# Minibinder design against ISSo9

The target is ISSo9, a nucleotidyltransferase domain protein from Micrococcales.

Target sequence: MSDLRARRQAAGLTQAELAARAGTARPNIAAYESGAKVPSPEVLARLLEAMRPRPSDALAGNESAVSELARKFGAERLRVFGSTAKGIDTPGSDLDLVVDLSPGTSFYSLVEMEDALSDLLGVPVDIISEPSATDEIREHARDLELPTSAA

Starting binder sequence: MFERMRRLIREGKVSPRLFIRFLIFIIGQNRDERGHLSPEIQREIRELIRLYNRYYPESPVFLPFQ

In silico complex, binder last:
């Protein structure tokens, strides 16, 4: 918490913008930055979430790295769904993915893939396997380019 | 994959979220084109849930299987 102002400025947000995203008042942001107030753990979590990149922005320029990493864990096809696929994601949004896995790929590889992608992108990642996807998800999911699909 | 999940349950290394995600994955991987699970897979799932509920009685899982 020692440098909330620097984090906000690096994220390109005004105090008013951060307050709006985090569901608090601008004077509270000013007080937190000066040290006059200490945010609750709940408020702190919302502040940090509001300063994360949008999942869309995290993906931009990282498609090859995402593809390479996902393939390493058994991905044959990777699609985005949810707010990111609809173009309405925000800094607090998770990146929602559906994956088609190579035969024999374990549940545990899916969990490891999720963690690795979250570390790479700096946003929370939630992955489901294609057999578990609903019809609604299949209708709205958008492909991410993977090396085999690029051919 | 069932065997590793049983081990994790007994070792106290499973959260309710992880366990439910595992069940969703297993059901998706094993249902046929009509959406049905074989009696053998249903039995495995019921036995796994029984084990989980014994080790995590504060957050039990229930499925509508016979």
């Amino acid at each position: 918490m020692s440098d909330l102002r620097a984090r906000r400025q690096a994220a390109g947000l005004t105090q008013a913008e951060l307050a709006a995203r985090a569901g608090t008042a601008r004077p509270n942001i000013a007080a937190y930055e000066s040290g006059a107030k200490v945010p609750s753990p709940e408020v702190l979590a919302r502040l940090l979430e509001a300063m994360r990149p949008r999942p869309s922005d995290a993906l931009a320029g990282n498609e090859s790295a995402v593809s390479e990493l996902a393939r390493k864990f058994g991905a044959e096809r990777l699609r985005v769904f949810g707010s990111t696929a609809k173009g309405i994601d925000t800094p607090g949004s998770d990146l929602d993915l559906v994956v088609d896995l190579s035969p024999g790929t374990s549940f545990y590889s899916l969990v490891e893939m999720e963690d690795a992608l979250s570390d790479l992108l700096g946003v929370p990642v939630d992955i489901i396997s294609e057999p578990s996807a609903t019809d609604e998800i299949r209708e709205h999911a958008r492909d991410l380019e993977l090396p085999t699909s690029a051919a | 994959m069932f065997e590793r999940m049983r081990r994790l349950i007994r070792e106290g290394k499973v959260s309710p979220r992880l366990f439910i995600r595992f069940l969703i994955f297993i059901i998706g991987q094993n249902r046929d084109e009509r959406g049905h699970l074989s009696p053998e897979i249903q039995r495995e799932i019921r036995e796994l849930i029984r084990l989980y509920n014994r080790y995590y009685p504060e957050s039990p899982v229930f499925l509508p299987f016979q």

All structures and binding effects described here are computed estimates that only experiments could confirm.

## R21→A

Introducing R21→A into the binder sharply lowers its predicted affinity for the target. R21, in the binder's second helix, lies against target F107, forms a salt bridge with target E114 and donates a hydrogen bond to the backbone of target I127. The mutant has no reliable modelled placement. Alanine has neither the reach nor the charge for these interactions, which suggests that they help anchor the complex.

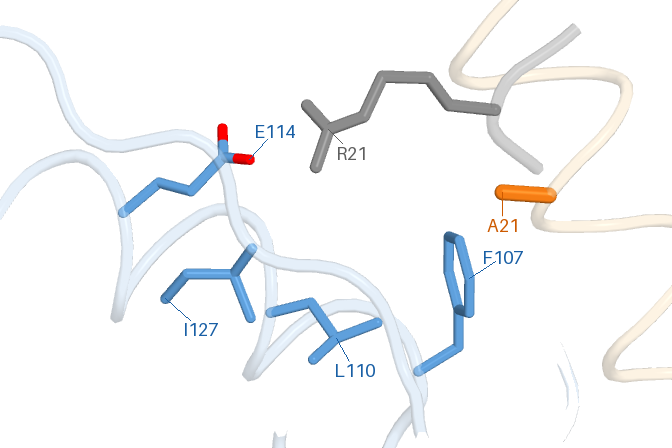
R21→A near target F107, L110, E114 and I127, with the old side chain in gray, the new one in orange and target residues in blue. Only one of the repeated predictions is pictured each time, with dashes for its possible hydrogen bonds; some don't hold up in repeat predictions, and the text doesn't count them.

## F22→W

F22→W leaves the binder's predicted hold on the target far looser than that of the running best, still the starting design. Binder F22, also in the second helix, rests on F107 in a target helix. With tryptophan there, the binder no longer settles into a convincing position. The side chain remains aromatic, so the site may be sensitive to ring size and shape.

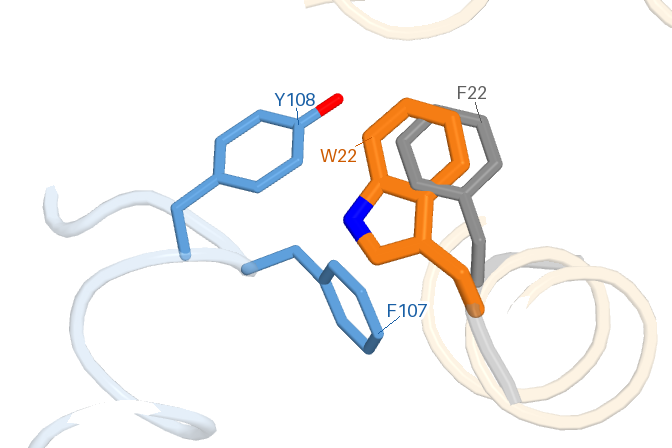
F22→W laid onto the earlier design's pose, beside target F107 and Y108.

## R4→W, F22→I and F25→S

R4→W, F22→I and F25→S, when placed in the running best, shift predicted binding strongly for the worse. Binder R4, in the first helix, lies along target Y108, and binder F22 meets target F107. Binder F25, in the second helix, covers a largely hydrophobic patch made of target L101, S106, F107, L110 and S129. No dependable complex emerges for the mutant. A small, polar serine would leave that patch uncovered, but the loss cannot be assigned to any one substitution.

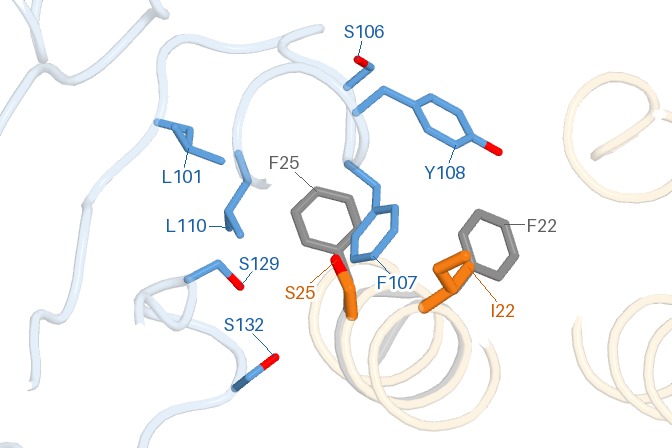
F25→S and F22→I laid onto the earlier design's pose, with target L101, F107, Y108, L110 and S129.

## L8→Y, F22→M and R31→W

Together, L8→Y, F22→M and R31→W are predicted to destabilize the complex severely. Binder L8, in the first helix, only grazes target Y108. Binder R31, in the second, hydrogen-bonds to the backbone of target P131 while sitting near the like charge of target R138.

Tryptophan removes that charge, but the mutant's position on the target is too uncertain to reveal any benefit. Added bulk at positions 8 and 31 could be responsible, as could trading the F22 ring against target F107 for a flexible methionine.

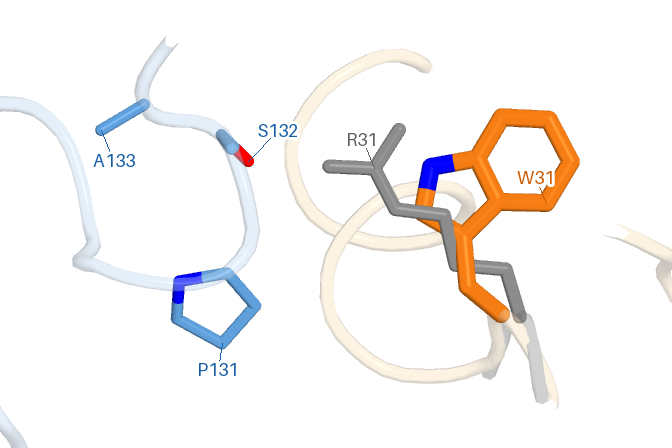
R31→W laid onto the earlier design's pose, near target P131, S132 and A133.

## D32→A

Introducing D32→A into the binder raises its predicted affinity for the target. D32, in the binder's second helix, makes no lasting contact with the target, whereas A32 nestles against target P131. A methyl group suits the nonpolar proline ring better than a carboxylate does, and alanine also favors a helix. Either effect could explain the gain. This mutant becomes the running best, and A32 is carried forward.

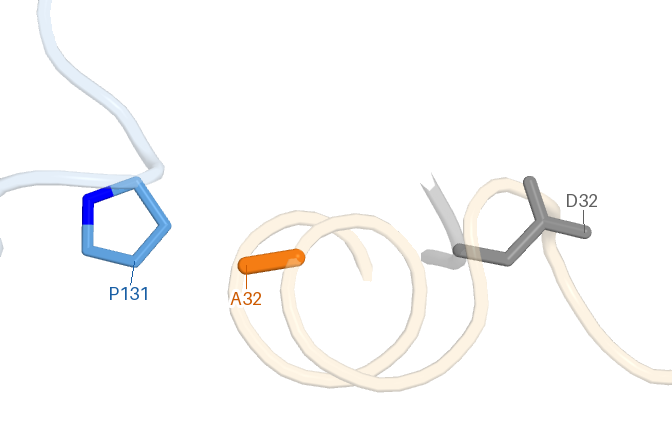
D32→A beside target P131, with the old binder laid onto the new pose.

## R4→N, L8→F and R21→G

R4→N, L8→F and R21→G leave the modelled hold on the target much looser than that of the running best. The binder's R4 and, marginally, L8 touch target Y108, while its R21 engages target F107, E114 and I127. The mutant cannot be placed with any certainty. Glycine strips away the side chain at position 21 and tends to weaken helices. Given the alanine result, that could suffice, although the other substitutions may contribute.

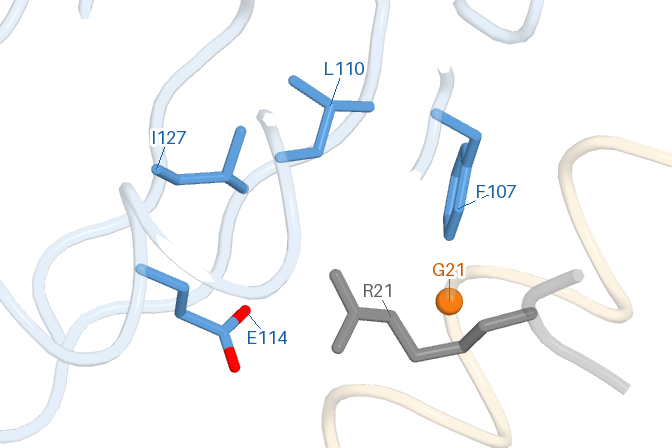
R21→G with target F107, L110, E114 and I127.

## R4→F, L18→M and R21→Y

Placed in the running best, R4→F, L18→M and R21→Y give a large unfavorable shift in computed binding. Binder R4 originally meets target Y108, and binder L18, in the second helix, joins R21 against target F107. No trustworthy arrangement is found for the mutant. Tyrosine offers bulk and a hydrogen-bond donor but cannot replace the salt bridge to target E114. That is a plausible cause, though the effects of F4 and M18 are not separated from it.

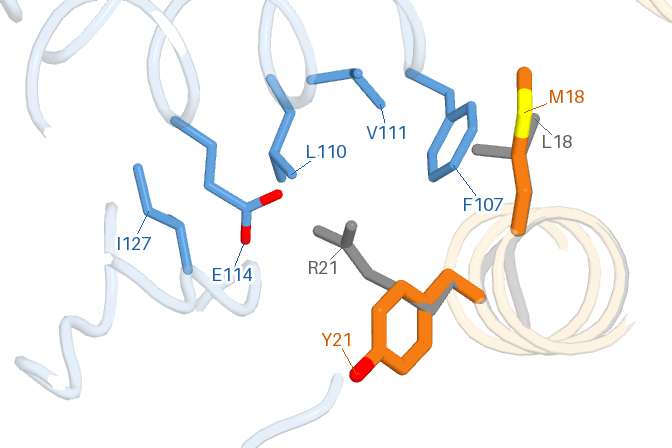
R21→Y and L18→M laid onto the earlier design's pose, with target F107, V111, E114 and I127.

## R21→T

R21→T is predicted to destabilize the complex greatly. The binder arginine's contacts with target F107, E114 and I127 give way to a poorly defined binding position. Threonine can donate a hydrogen bond, but it is short and uncharged, so polarity alone appears insufficient here.

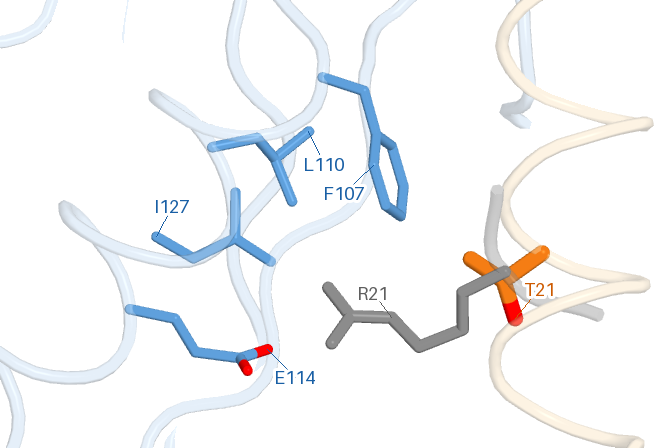
R21→T near target F107, L110, E114 and I127.

## F25→E

Introducing F25→E into the binder steeply lowers its predicted affinity. The phenylalanine sits among target L101, S106, F107, L110 and S129, and the glutamate mutant finds no credible fit. Burying a carboxylate against leucines and an aromatic ring would cost it its water without supplying a countercharge. This single substitution points to binder F25 as a hydrophobic anchor.

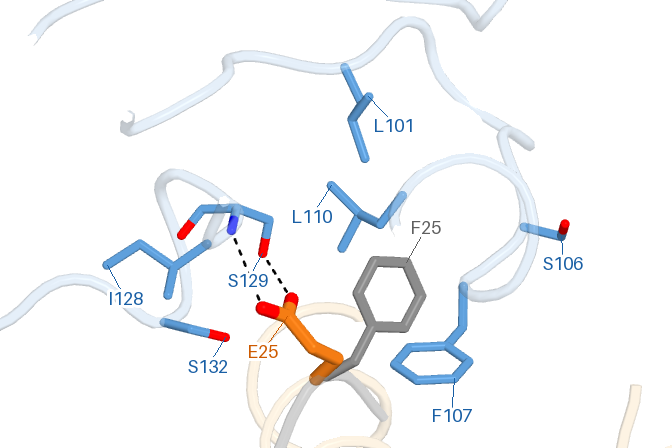
F25→E among target L101, S106, F107, L110 and S129.

## R4→E

R4→E leaves the predicted hold on the target looser than that of the running best. Binder E4 still lies against target Y108, as the arginine does, so the contacts do not explain the decline. A positive side chain may suit the tyrosine ring better than a negative one, but that is only an inference.

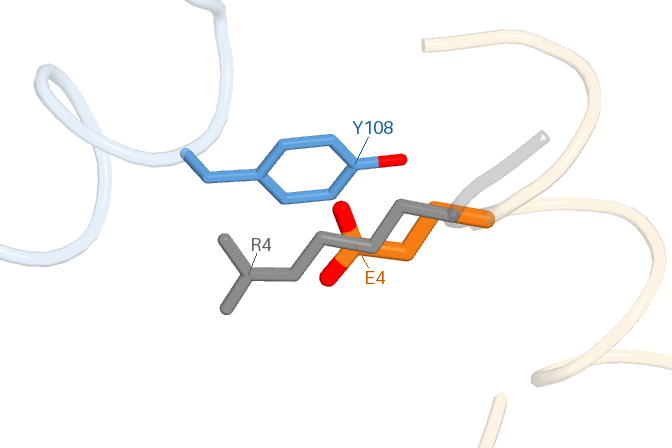
R4→E beside target Y108.

## R17→E, R21→V and A32→G

R17→E, R21→V and A32→G, when placed in the running best, shift predicted binding unfavorably. Before these substitutions, R17 in the binder's second helix forms a salt bridge with D126 on a target strand, binder R21 pairs with target E114, and binder A32 touches target P131.

The mutant docks in a different way. Its E17 pairs with target R7 and touches target L48, its V21 meets target L44 and L48, and its G32 has no persistent partner. Losing both positive charges probably makes the original acidic site unattractive, and the new contacts apparently do not compensate.

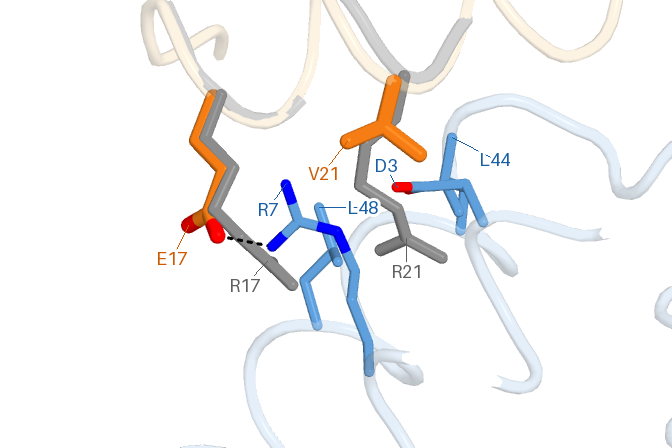
R21→V and R17→E with target D3, R7, L44 and L48, the old binder laid onto the new pose.

## R4→Y, L18→V and F25→R

The combination of R4→Y, L18→V and F25→R destabilizes the modelled complex by a wide margin. It alters the binder's contacts with target Y108, with target F107 and with the patch around target L101 and L110, respectively, and no well-defined complex remains. Arginine, like glutamate, would bring a charge into the hydrophobic site of binder F25. The shorter V18 might also lose touch with target F107, but the individual effects are unresolved.

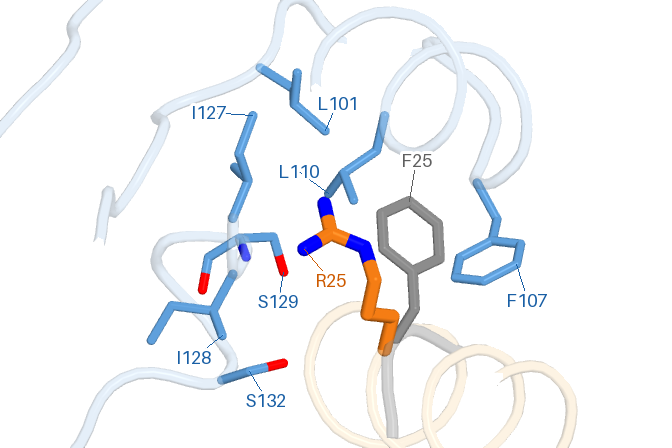
F25→R laid onto the earlier design's pose, among target L101, F107, L110 and S129.

## R21→V

Introducing R21→V alone into the binder drastically lowers its predicted affinity. The mutant has no secure placement, either at the original site or at the one V21 reaches alongside E17 and G32. Valine could offer a nonpolar surface to target F107, but it cannot pair with target E114 or donate a side-chain hydrogen bond to target I127. Hydrophobic contact alone seems inadequate at this position.

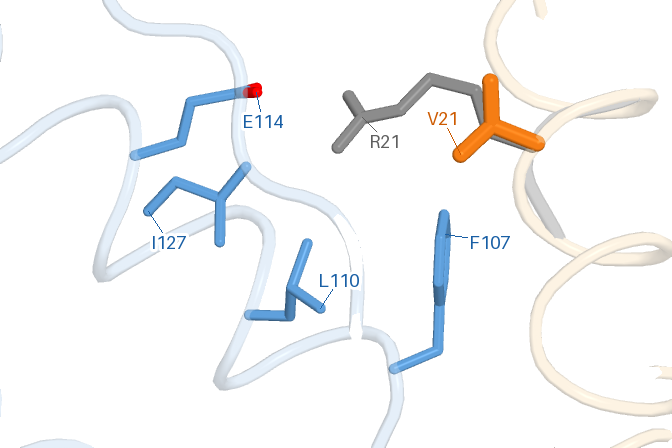
R21→V laid onto the earlier design's pose, near target F107, L110, E114 and I127.

## R21→K

R21→K leaves the binder's predicted hold on the target tighter than that of the running best. Binder K21 preserves the contact with target F107, the salt bridge to target E114 and the hydrogen bond to the backbone of target I127. It also lies against E114 and adds a salt bridge to target D126. Meanwhile, binder R17 gains a salt bridge to target E114, so each basic residue now engages both acids.

Lysine retains the long chain and positive charge, and its compact tip may fit between the carboxylates more easily than a guanidinium group. The running best now carries K21 and A32.

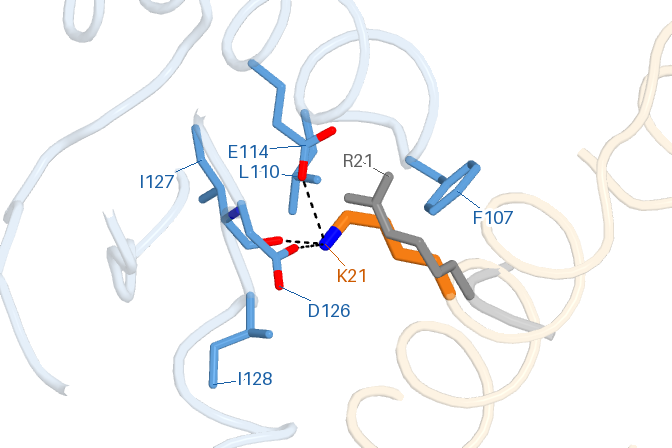
R21→K with target F107, E114, D126 and I127.

## P39→E

P39→E, when placed in the running best, leaves predicted binding about where it was. Position 39 is in the binder's third helix, and neither proline nor glutamate makes sustained contact with the target, consistent with the lack of effect. The running best keeps P39.

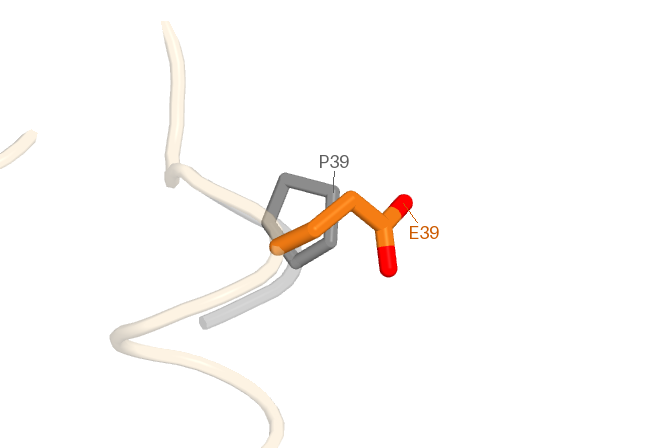
P39→E, with no target residue close enough to be drawn.

## R17→H, L18→F and G28→L

R17→H, L18→F and G28→L together are predicted to destabilize the complex heavily. In the running best, binder R17 pairs with target E114 and D126, and binder L18 rests on target F107. G28, in the same binder helix, just brushes target P131 and S132.

The mutant's binding geometry is left undetermined. Histidine is shorter than arginine and mostly neutral, so it would probably weaken the salt bridges, while F18 and L28 could crowd the interface. Any of these could account for the loss.

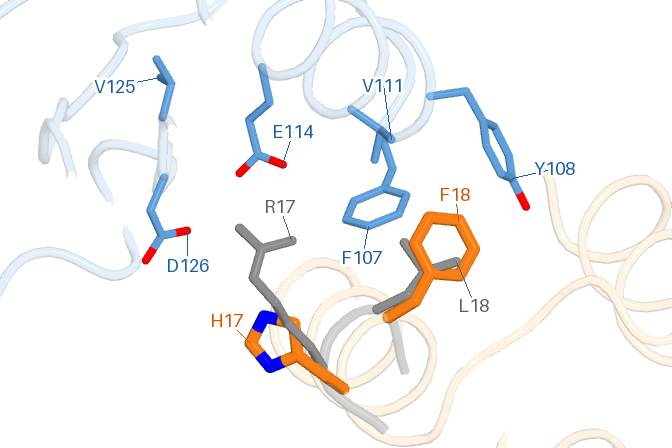
L18→F and R17→H near target F107, V111, E114 and D126.

## I24→N, N30→D and P39→E

Introducing I24→N, N30→D and P39→E into the binder raises its predicted affinity for the target. Position 24, in the binder's second helix, makes a backbone hydrogen bond with target S132 as either isoleucine or asparagine. Binder positions 30 and 39 have no stable target contact before or after, so the contacts leave the gain unexplained.

P39→E has little effect alone, which points toward the other substitutions or the combination. Asparagine may suit the polar surroundings of target S132, but nothing isolates its contribution. All three substitutions are carried forward.

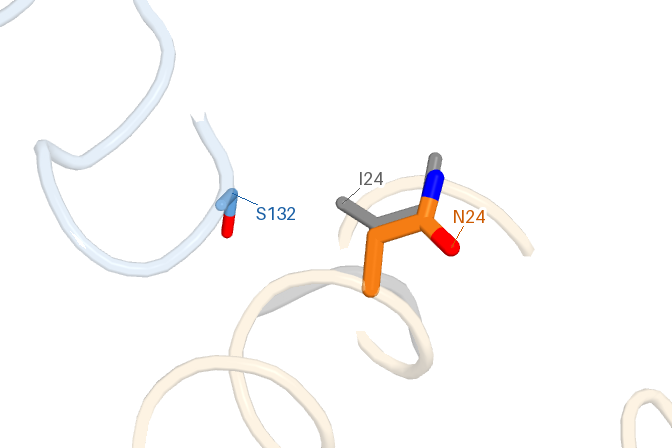
I24→N beside target S132.

## The resulting design

The best design overall combines R21→K, I24→N, N30→D, D32→A and P39→E. It is predicted to bind far better than the starting design, and its interface is modelled with confidence.

Final binder sequence: MFERMRRLIREGKVSPRLFIKFLNFIIGQDRAERGHLSEEIQREIRELIRLYNRYYPESPVFLPFQ

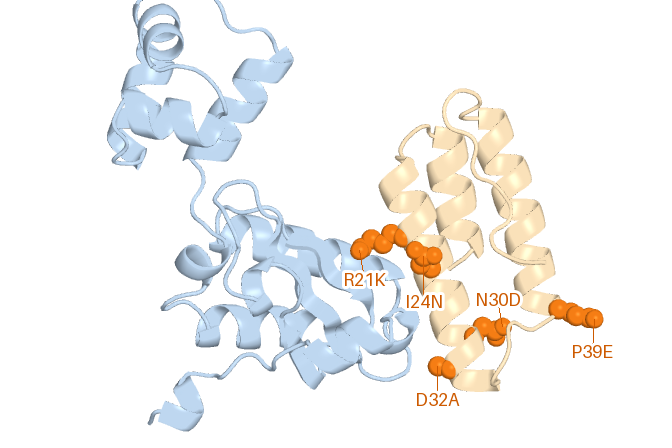
The whole final complex, with the target in pale blue, the binder in pale orange and side chains that differ from the start as orange spheres.

## What the predictions favor against ISSo9

The predictions favor a binder helix that covers the hydrophobic surface around target F107 and presents positive charges to target E114 and D126. Binder position 21 serves both roles and calls for a long, basic side chain, with lysine preferred to arginine. Binder R17 reinforces this pairing, although it is only ever replaced in combination.

Binder F25 covers target L101, F107, L110 and S129, while binder F22 and L18 flank target F107. Phenylalanine is the favored choice at both 22 and 25, and the evidence for leucine at 18 is less direct. Near the binder's N-terminus, M1, R4 and M5 engage target Y108, with arginine preferred to glutamate at position 4. At target P131, a small nonpolar residue such as binder A32 is favored over aspartate. Binder N24 retains the backbone hydrogen bond to target S132, and its support comes only from its combination with D30 and E39.

The predictions argue against short or uncharged residues at binder position 21, a charge at 25, the larger tryptophan ring at 22 and an acid at 4 or 32.